Target: U6 snRNA-associated Sm-like protein LSm8.

Target sequence: MSTALESYINRTVAIITSDGRMIVGTLKGFDQTINLILDESHERVFSSSQGVEQVVLGLYIVRGDNVAVIGEIDEETDSTLDLGNIRAEPLNSVVH

Starting antibody Fv, numbered sequentially along each chain: VH: EVQLVQSGAEVKKPGESLKISCKGSGYTFPMDYTGWVRQMPGKGLEWMGLIFPFYNVIEYSPSFQGQVTISADKSITTAYLQWSSLKASDTAMYYCARAGNPDHFSVTSWGQGTLVTVSS VL: DIVMTQTPLSSPVTLGQPASISCRSSQSLVEYGDINGLSWLQQRPGQPPRLLIYEASNRFSGVPDRFSGSGAGTDFTLKISRVEAEDVGVYYCMQELRLRFTFGGGTKVEIK

The two are predicted to dock like this:
Amino acid sequence: MSTALESYINRTVAIITSDGRMIVGTLKGFDQTINLILDESHERVFSSSQGVEQVVLGLYIVRGDNVAVIGEIDEETDSTLDLGNIRAEPLNSVVH
Amino acid sequence: EVQLVQSGAEVKKPGESLKISCKGSGYTFPMDYTGWVRQMPGKGLEWMGLIFPFYNVIEYSPSFQGQVTISADKSITTAYLQWSSLKASDTAMYYCARAGNPDHFSVTSWGQGTLVTVSS
Amino acid sequence: DIVMTQTPLSSPVTLGQPASISCRSSQSLVEYGDINGLSWLQQRPGQPPRLLIYEASNRFSGVPDRFSGSGAGTDFTLKISRVEAEDVGVYYCMQELRLRFTFGGGTKVEIK
């Protein structure tokens, strides 16, 4: 985990949280318990009836125990997406 | 023991520069946030900003962006708050505070405060 | 930024009686699950602030059990079950959901 995280530092990442949120931002670092420090971040909120809402978070911490997936965003490709026209069901949380 | 020890009180004139310090001990200083808080005489608390020293990540509250500089020196576990040109309205108590904890994110420790008086 | 509104501004109480302080945020402080990014601080006269309650309801180490926090989302309450002379001071709520932390305006608790 930490070696992979180091390769993402200063990259734009998308994080899928265990509670089903998608958070996009620049990974600036991580702390002692692998909480992620994201800069210029926002949450992308999906719905079946509206376009993707972007909720600005700014400098934001994602708790390490809430990270389900992390991946680098291709910023060039992402910038061409029309989020206002994307419709999708919200992600479900993992509940046992 | 977690301790935050701030530099001593300052009496300054408008237009002078100032750098005050906050030395942290008893924890891994570079891997925790250090924040700065202003309390003007008789007023409440105002968050100014913070630094995560290991990655030099700095966030300012909007009303303090461009008004002060937050920095740190990891080798001596010290955070700094700087003004390039003080104003009379900068007269206040300034606290540093440790934000962050392996188990939760909260402001758990506070410095003793540094009184800054700016008068002509 | 998240605005924190605190009431009352002043709470004069008789020694040994309860006190209750309210805090409302301009947006939900739920981080995930049942975790709310809300703390309560105490500032005694002439002293720096100190942490009383974190994550809305958890007492910090060394804080007497007469202090309790409750609430979620946008509405939070700090209660002191029996006010002691040492509880005189100003109490602040503080949101920790965003790293641009913000404080409530403060509530002065004093013995009448």
């Amino acid at each position: 985990m930490s070696t992979a995280l180091e390769s993402y530092i200063n990259r734009t990442v998308a994080i899928i949280t265990s509670d089903g949120r998608m958070i996009v931002g620049t990974l600036k670092g991580f702390d002692q318990t692998i909480n992620l420090i994201l800069d210029e971040s926002h949450e992308r909120v999906f719905s079946s009836s509206q376009g993707v809402e972007q909720v600005v978070l700014g400098l934001y911490i994602v708790r390490g125990d809430n990270v389900a997936v992390i991946g680098e965003i291709d910023e060039e490709t992402d910038s061409t997406l029309d989020l206002g026209n994307i419709r999708a069901e919200p992600l479900n949380s993992v509940v046992h | 023991e977690v301790q935050l020890v701030q530099s001593g009180a300052e009496v300054k004139k408008p237009g002078e520069s100032l750098k005050i310090s906050c030395k942290g001990s008893g924890y891994t200083f570079p891997m925790d946030y250090t924040g700065w808080v202003r309390q003007m005489p008789g007023k409440g608390l105002e968050w100014m900003g913070l630094i995560f020293p290991f990655y030099n990540v700095i966030e300012y509250s909007p009303s303090f962006q461009g008004q002060v500089t937050i920095s740190a020196d990891k080798s001596i576990t010290t955070a700094y708050l700087q003004w390039s040109s003080l104003k009379a309205s900068d007269t206040a108590m300034y606290y540093c505070a440790r934000a962050g904890n392996p188990d939760h994110f909260s402001v758990t420790s506070w410095g003793q405060g540094t009184l800054v008086t700016v008068s002509s | 930024d998240i605005v924190m509104t605190q009431t009352p501004l002043s709470s004069p109480v008789t020694l040994g009686q309860p006190a209750s302080i309210s805090c409302r945020s301009s947006q939900s402080l739920v981080e995930y699950g049942d975790i709310n990014g809300l703390s309560w601080l105490q500032q005694r006269p002439g002293q720096p602030p100190r942490l009383l309650i974190y994550e809305a309801s958890n007492r910090f180490s060394g804080v007497p059990d007469r202090f309790s926090g409750s609430g979620a989302g946008t509405d939070f309450t700090l209660k002191i079950s029996r006010v002691e002379a040492e509880d005189v001071g100003v109490y602040y709520c503080m949101q920790e959901l965003r790293l641009r932390f913000t404080f409530g305006g403060g509530t002065k608790v004093e013995i009448k």

None of these binders has been made or assayed; all structures and binding effects are computed predictions.

## Step 1: heavy F52Y

Introducing heavy F52Y into the binder decreases its predicted affinity. In the starting design, heavy Phe52 in CDR-H2 rests against target Asp31 and Ile37, whereas the tyrosine variant cannot be placed reliably. The two differ only by a hydroxyl, which this site may have no room for. The starting sequence remains the working design.

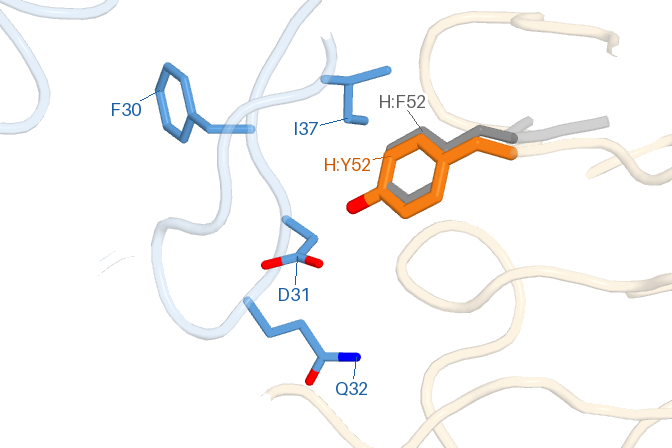
Heavy F52Y, with the old side chain in gray, the new one in orange, and target Phe30, Asp31, Gln32 and Ile37 in blue. In every panel, a dashed line is a polar contact in that particular model; the text counts only contacts that most of the models share.

## Step 2: light Y32R

Where light Y32R is made, modelled affinity drops. Light Tyr32 in CDR-L1 lies against target Asp19, Arg63 and Asn66 and hydrogen-bonds to target Asp65. With arginine, the binding geometry becomes uncertain. The nearby aspartates might seem to invite a positive charge, but losing the ring probably costs more. Tyrosine stays.

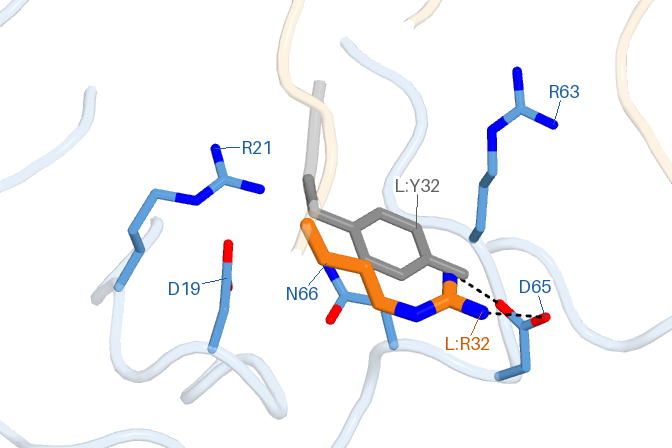
Light Y32R beside target Asp19, Arg21, Arg63, Asp65 and Asn66.

## Step 3: heavy V57W + heavy F105D + light R98Y

The predicted call on heavy V57W + heavy F105D + light R98Y is much worse. Beforehand, heavy Val57 contacts target Ile37 and Leu59, heavy Phe105 meets target Ile61, and light Arg98 touches target Leu57 and hydrogen-bonds to the target Val56 backbone. No dependable complex emerges afterward. Added bulk, charge beside a nonpolar patch or a lost hydrogen bond could each be responsible, and all three substitutions are dropped.

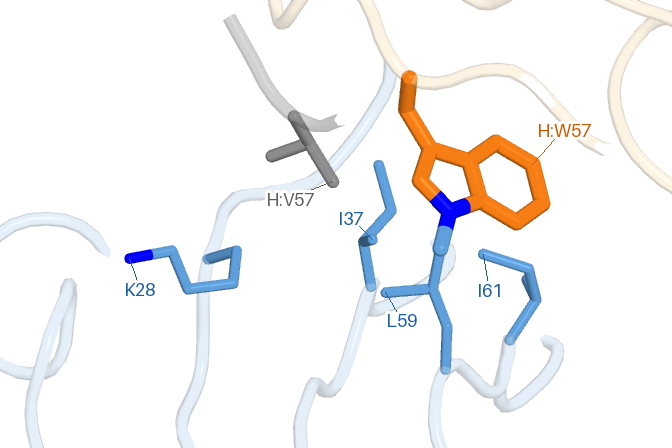
Heavy V57W with target Lys28, Ile37, Leu59 and Ile61.

## Step 4: heavy Y33F + light E55D

Heavy Y33F + light E55D is evaluated for its effect on binding, and the prediction is favorable. Heavy Tyr33 in CDR-H1 contacts target Ile61; phenylalanine also reaches target Ile37, and a nonpolar ring plausibly suits these isoleucines. Light Glu55 in CDR-L2 grazes target Arg63, while the shorter aspartate holds no lasting contact. Heavy Thr28 gains a hydrogen bond to target Gln32. Neither substitution can be credited alone, and both enter the working design.

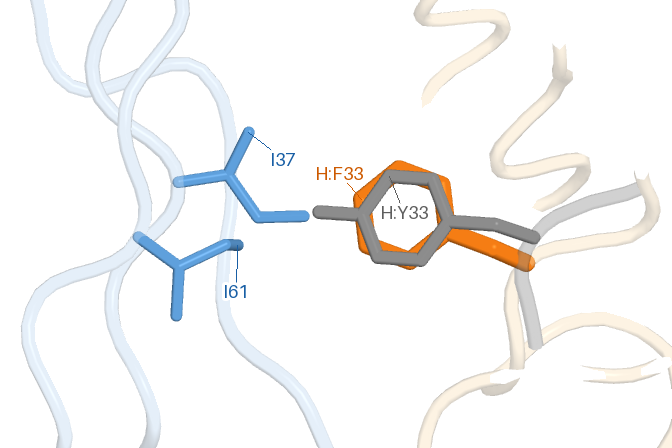
Heavy Y33F next to target Ile37 and Ile61.

## Step 5: heavy M31D + light I35L

Introducing heavy M31D + light I35L lowers computed affinity. Heavy Met31 in CDR-H1 sits against target Asp31 and Gln32, but aspartate only skims them, perhaps because the two acids repel. Heavy Thr28 loses its hold on target Gln32, and heavy Phe52 leaves target Asp31. Light Leu35 meets target Arg63 more fully than isoleucine does, yet the pair is not kept.

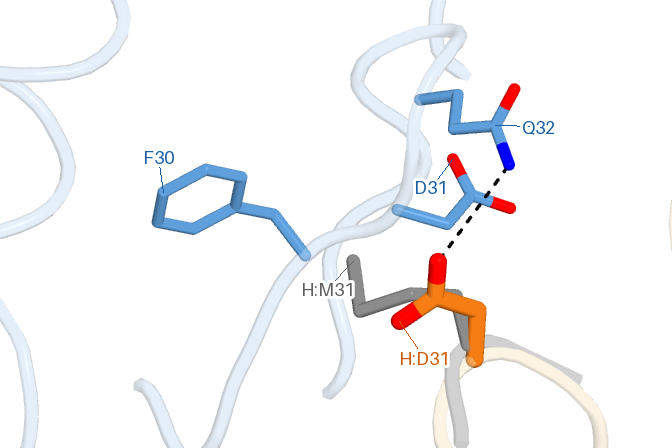
Heavy M31D near target Phe30, Asp31 and Gln32.

## Step 6: heavy F105S + light Y32T + light L99P

Where heavy F105S + light Y32T + light L99P is made, predicted affinity falls sharply. In the working design, heavy Phe105 brushes target Ile61 and Arg63, light Tyr32 covers the polar patch around target Asp65, and light Leu99 in CDR-L3 contacts target Leu59 and Ile61. The variant has no trustworthy placement and is discarded. Smaller side chains probably give up packing, and proline may distort the loop.

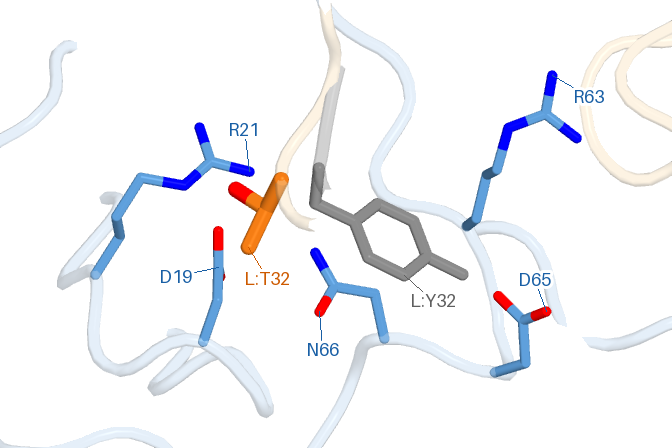
Light Y32T laid onto the earlier design's pose, with target Asp19, Arg21, Arg63, Asp65 and Asn66.

## Step 7: heavy H104Y

For heavy H104Y, the computed call is essentially no difference. Histidine and tyrosine at this CDR-H3 position both just graze target Arg63, so the larger ring appears to add little. The working design keeps histidine.

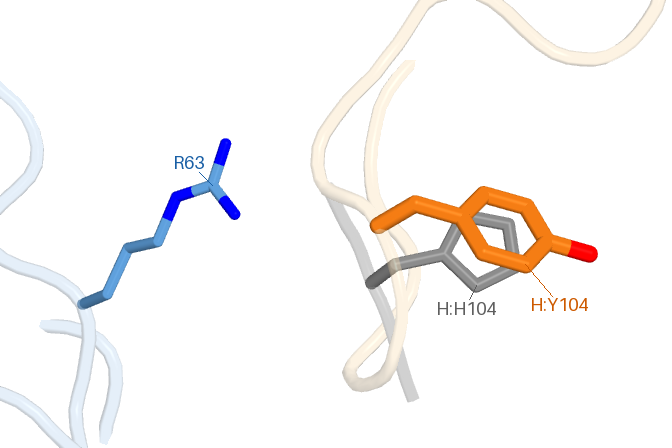
Heavy H104Y beside target Arg63.

## Step 8: heavy A99G + heavy G100N + light F101P

Assessed for binding, heavy A99G + heavy G100N + light F101P is predicted to be strongly unfavorable. None of the original residues, in CDR-H3 and CDR-L3, touches the target consistently, so contacts do not explain why the modelled complex becomes unreliable. Moving a glycine and adding a proline may reshape the loops. The set is rejected.

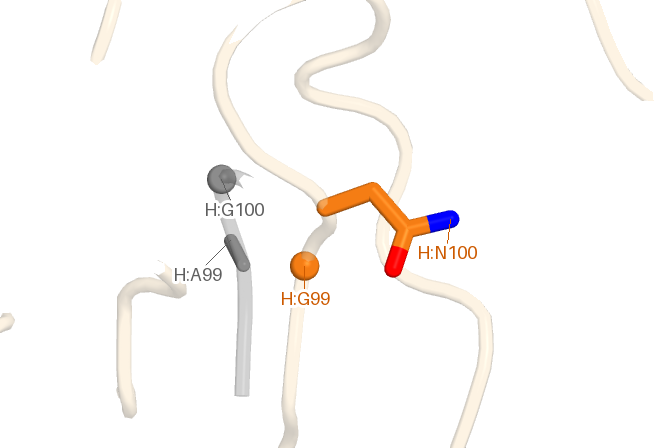
Heavy A99G + heavy G100N, with no target residue close enough to draw.

## Step 9: heavy F33L + Y55R + P102L

Introducing heavy F33L + Y55R + P102L reduces expected affinity. Heavy Leu33 loses the ring's contacts with target Ile37 and Ile61. Heavy Tyr55 in CDR-H2 lies on target Ile9, Gly29 and Phe30; arginine trades Phe30 for Lys28 and forms a salt bridge with target Glu6. Heavy Pro102 only brushes target Thr33, whereas leucine reaches target Asp31, Asn35 and Ile37.

Elsewhere, heavy Asp103 gains a hydrogen bond to target Asn35, while heavy Thr28 and Met31 release target Gln32. The losses apparently outweigh the new contacts, and nothing is carried forward.

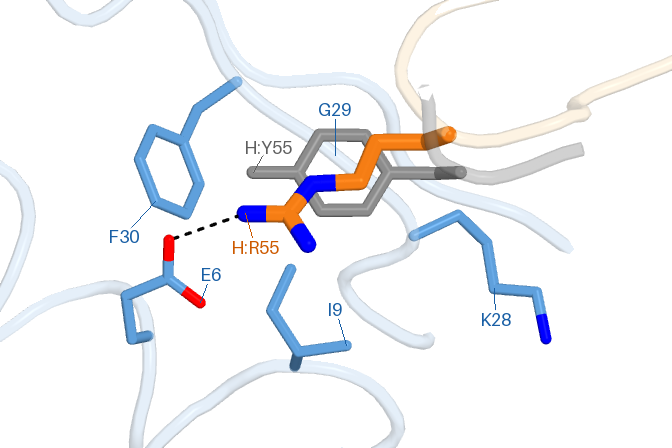
Heavy Y55R with target Glu6, Ile9, Lys28, Gly29 and Phe30.

## Step 10: heavy F33I

With heavy F33I, modelled affinity declines. Heavy Phe33 spans target Ile37 and Ile61, but the isoleucine variant finds no convincing arrangement. Both residues are hydrophobic, which suggests that the reach or flat shape of the ring matters. Phenylalanine is retained.

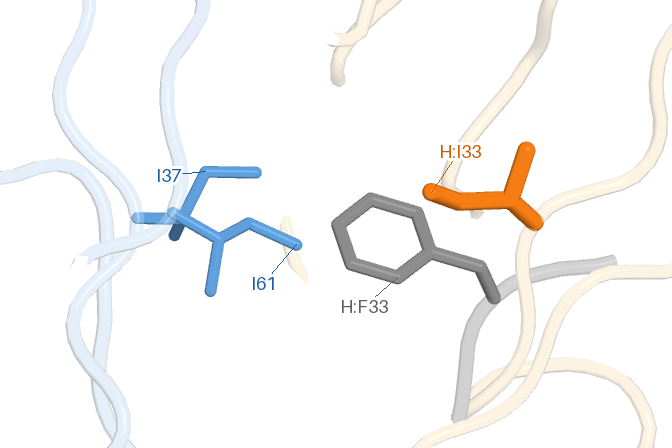
Heavy F33I beside target Ile37 and Ile61.

## Step 11: heavy Y55F

The predicted call on heavy Y55F is much worse. Heavy Tyr55 contacts target Ile9, Gly29 and Phe30, and removing its hydroxyl leaves the binder's placement uncertain in this background. No hydrogen bond from that hydroxyl to the target is modelled, so the contacts do not explain so large a loss. The working design is unchanged.

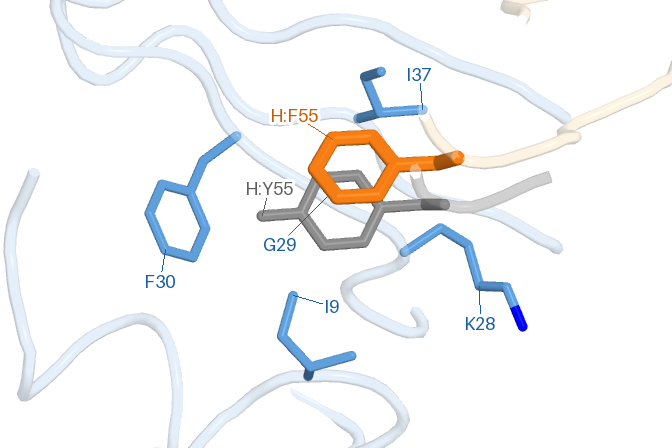
Heavy Y55F among target Ile9, Lys28, Gly29, Phe30 and Ile37.

## Step 12: heavy V57A + light L97D

Heavy V57A + light L97D is evaluated, and the computed effect on binding is highly unfavorable. Heavy Val57 in CDR-H2 leans on target Lys28 and Leu59, and light Leu97 in CDR-L3 skims target Tyr60. The variant yields no reliable complex and is set aside. Both changes remove nonpolar surface, a possible cause, though their shares are unknown.

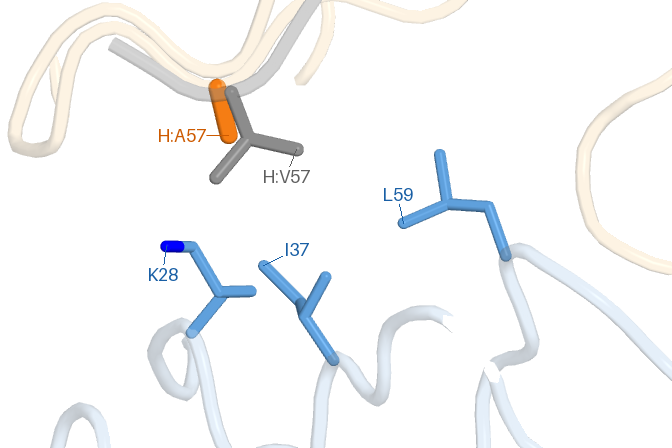
Heavy V57A laid onto the earlier design's pose, with target Lys28, Ile37 and Leu59.

## Step 13: heavy F52M + light Y32F

Introducing heavy F52M + light Y32F greatly decreases predicted affinity. Methionine replaces the rigid ring that meets target Asp31 and Ile37, and light Phe32 lacks the hydroxyl that presumably supplies the hydrogen bond to target Asp65. Either loss could matter, but the new geometry is too uncertain to read. Neither substitution is kept.

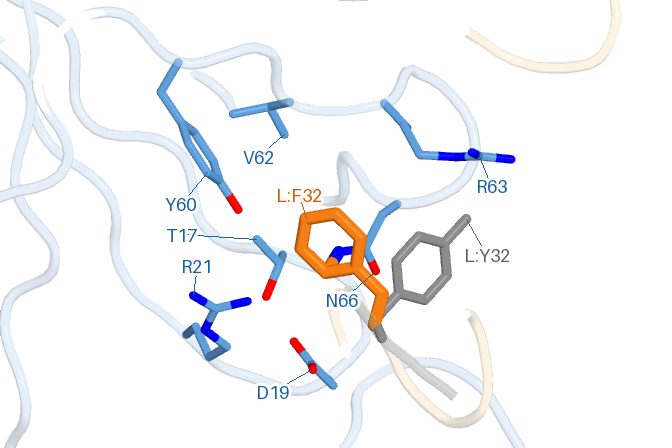
Light Y32F with nearby target residues including Asp19, Arg21, Arg63 and Asn66.

## Step 14: heavy H104R

Where heavy H104R is made, expected affinity falls. Heavy His104 has only glancing contact with target Arg63, and the arginine variant lacks a well-defined bound position. Since uncharged tyrosine is tolerated here, repulsion between the arginines is a reasonable inference. Histidine remains.

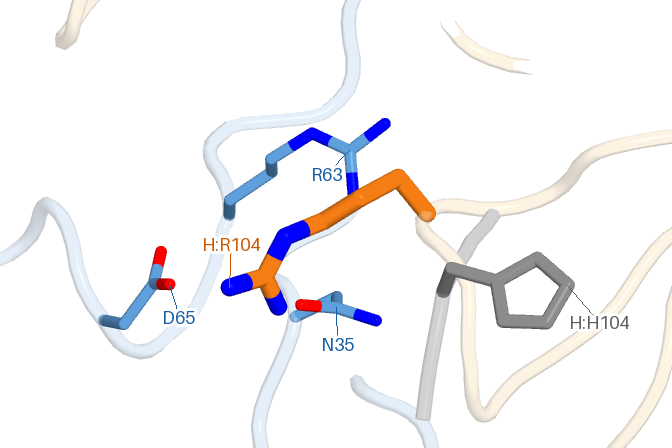
Heavy H104R laid onto the earlier design's pose, with target Asn35, Arg63 and Asp65.

## Step 15: heavy N101D

For heavy N101D, the predicted call is better. Neither asparagine nor aspartate at this CDR-H3 position makes persistent contact with the target, so direct interactions do not account for the gain. The charge might steady the loop or act at longer range. Heavy Asp101 joins the working design.

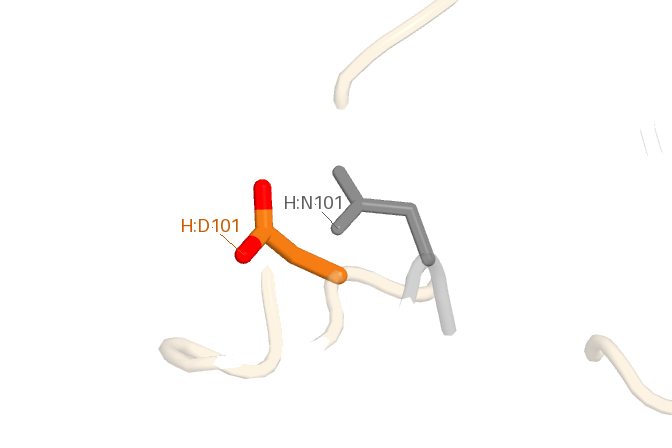
Heavy N101D, with no target residue near enough to show.

## Step 16: heavy F52A + Y55H + P102A

On evaluation, heavy F52A + Y55H + P102A is predicted to be very unfavorable for binding. Before the change, heavy Phe52 contacts target Asp31 and Ile37, heavy Tyr55 covers target Ile9, Lys28, Gly29 and Phe30, and heavy Pro102 grazes target Thr33. Afterward no credible placement appears. Reduced aromatic packing in CDR-H2 is a plausible cause, though it is not isolated. The set is dropped.

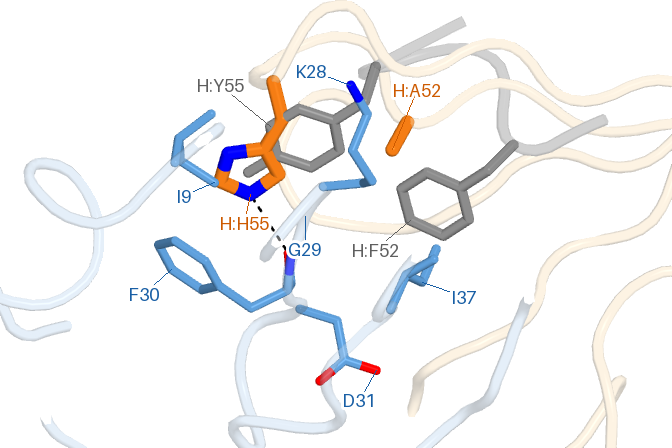
Heavy F52A + Y55H with target Ile9, Lys28, Gly29, Phe30, Asp31 and Ile37.

## Step 17: heavy F29S + heavy Y55F + light I35R

Introducing heavy F29S + heavy Y55F + light I35R increases computed affinity. Heavy Ser29 in CDR-H1 brushes target Asp31, where phenylalanine has no stable contact. Heavy Phe55 keeps target Gly29 and Phe30 and exchanges Ile9 and Lys28 for Ile37. Light Arg35 in CDR-L1, replacing a disengaged isoleucine, lies against target Arg63 despite their like charges. Heavy Pro30 gains target Asp31, heavy Met31 gains target Phe30 and Asn35, and heavy Thr28 and Met31 leave target Gln32.

Heavy Y55F alone fares much worse in step 11, so its effect may depend on its surroundings, perhaps the shifted CDR-H1. All three substitutions are carried forward.

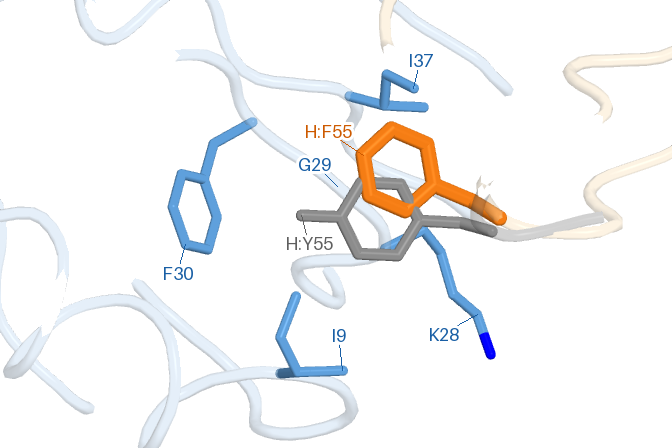
Heavy Y55F beside target Ile9, Lys28, Gly29, Phe30 and Ile37.

## Step 18: heavy G100N + heavy H104Y + light F101H

Where heavy G100N + heavy H104Y + light F101H is made, predicted affinity climbs. Heavy position 100 and light position 101 have no regular target contact before or after, and heavy Tyr104 skims target Arg63 as histidine does. The differences lie elsewhere: light Gln27 hydrogen-bonds to the target Val56 backbone, light Tyr32 regains target Asp19, and light Leu97 reaches target Leu57. Heavy Met31 loses target Phe30, and heavy Val57 loses target Lys28 and Leu59. This suggests an indirect adjustment that engages the light chain more closely. The whole set is adopted.

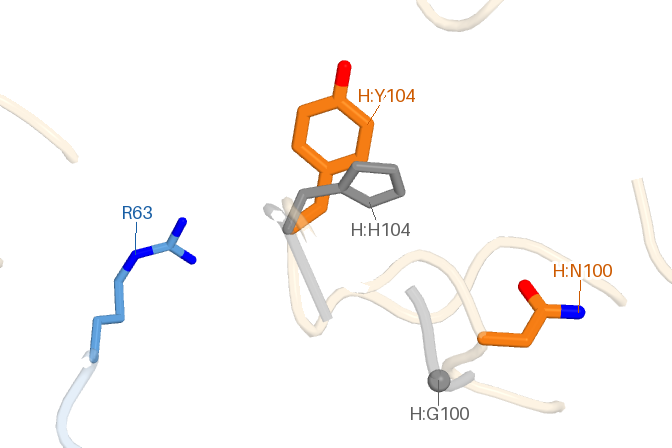
Heavy G100N + heavy H104Y with target Arg63.

## The final design

The best design comes from step 18 and is predicted to bind far better than the start, with a confidently modelled interface. It carries heavy F29S + Y33F + Y55F + G100N + N101D + H104Y and light I35R + E55D + F101H.

Final sequence: VH: EVQLVQSGAEVKKPGESLKISCKGSGYTSPMDFTGWVRQMPGKGLEWMGLIFPFFNVIEYSPSFQGQVTISADKSITTAYLQWSSLKASDTAMYYCARANDPDYFSVTSWGQGTLVTVSS VL: DIVMTQTPLSSPVTLGQPASISCRSSQSLVEYGDRNGLSWLQQRPGQPPRLLIYDASNRFSGVPDRFSGSGAGTDFTLKISRVEAEDVGVYYCMQELRLRHTFGGGTKVEIK

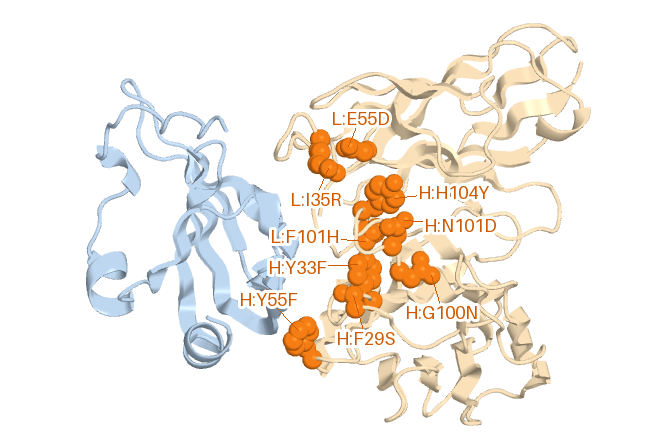
The whole final complex, with the target in pale blue, the binder in pale orange and side chains that differ from the start as orange spheres.

## What LSm8 wants from a binder

The predictions favor nonpolar cover over the target strands around Ile37 and Ile61, supplied by heavy Met31, Phe52, Phe55 and Phe105. They also favor a ring at heavy position 33, although it is not among the final design's main contacts. Along target Val55 to Ile61, light Leu97 and Leu99 provide hydrophobic packing, while light Gln27, Arg98 and Leu99 hydrogen-bond to the backbone. At the polar patch around target Asp19, Arg63 and Asn66, tyrosine is preferred at light position 32, with heavy Asp103 and light Arg35 also engaging target Arg63.

The single substitutions argue against tyrosine at heavy 52, isoleucine at heavy 33, and arginine at light 32 or heavy 104. Less directly, the combinations argue against shrinking hydrophobic contact residues, turning them into aspartate or putting proline in CDR-L3. Heavy Phe55 appears in a better design only alongside other changes, and residues outside the contact surface can matter, so the predictions favor keeping the nonpolar core intact and judging loop substitutions in the design that will carry them.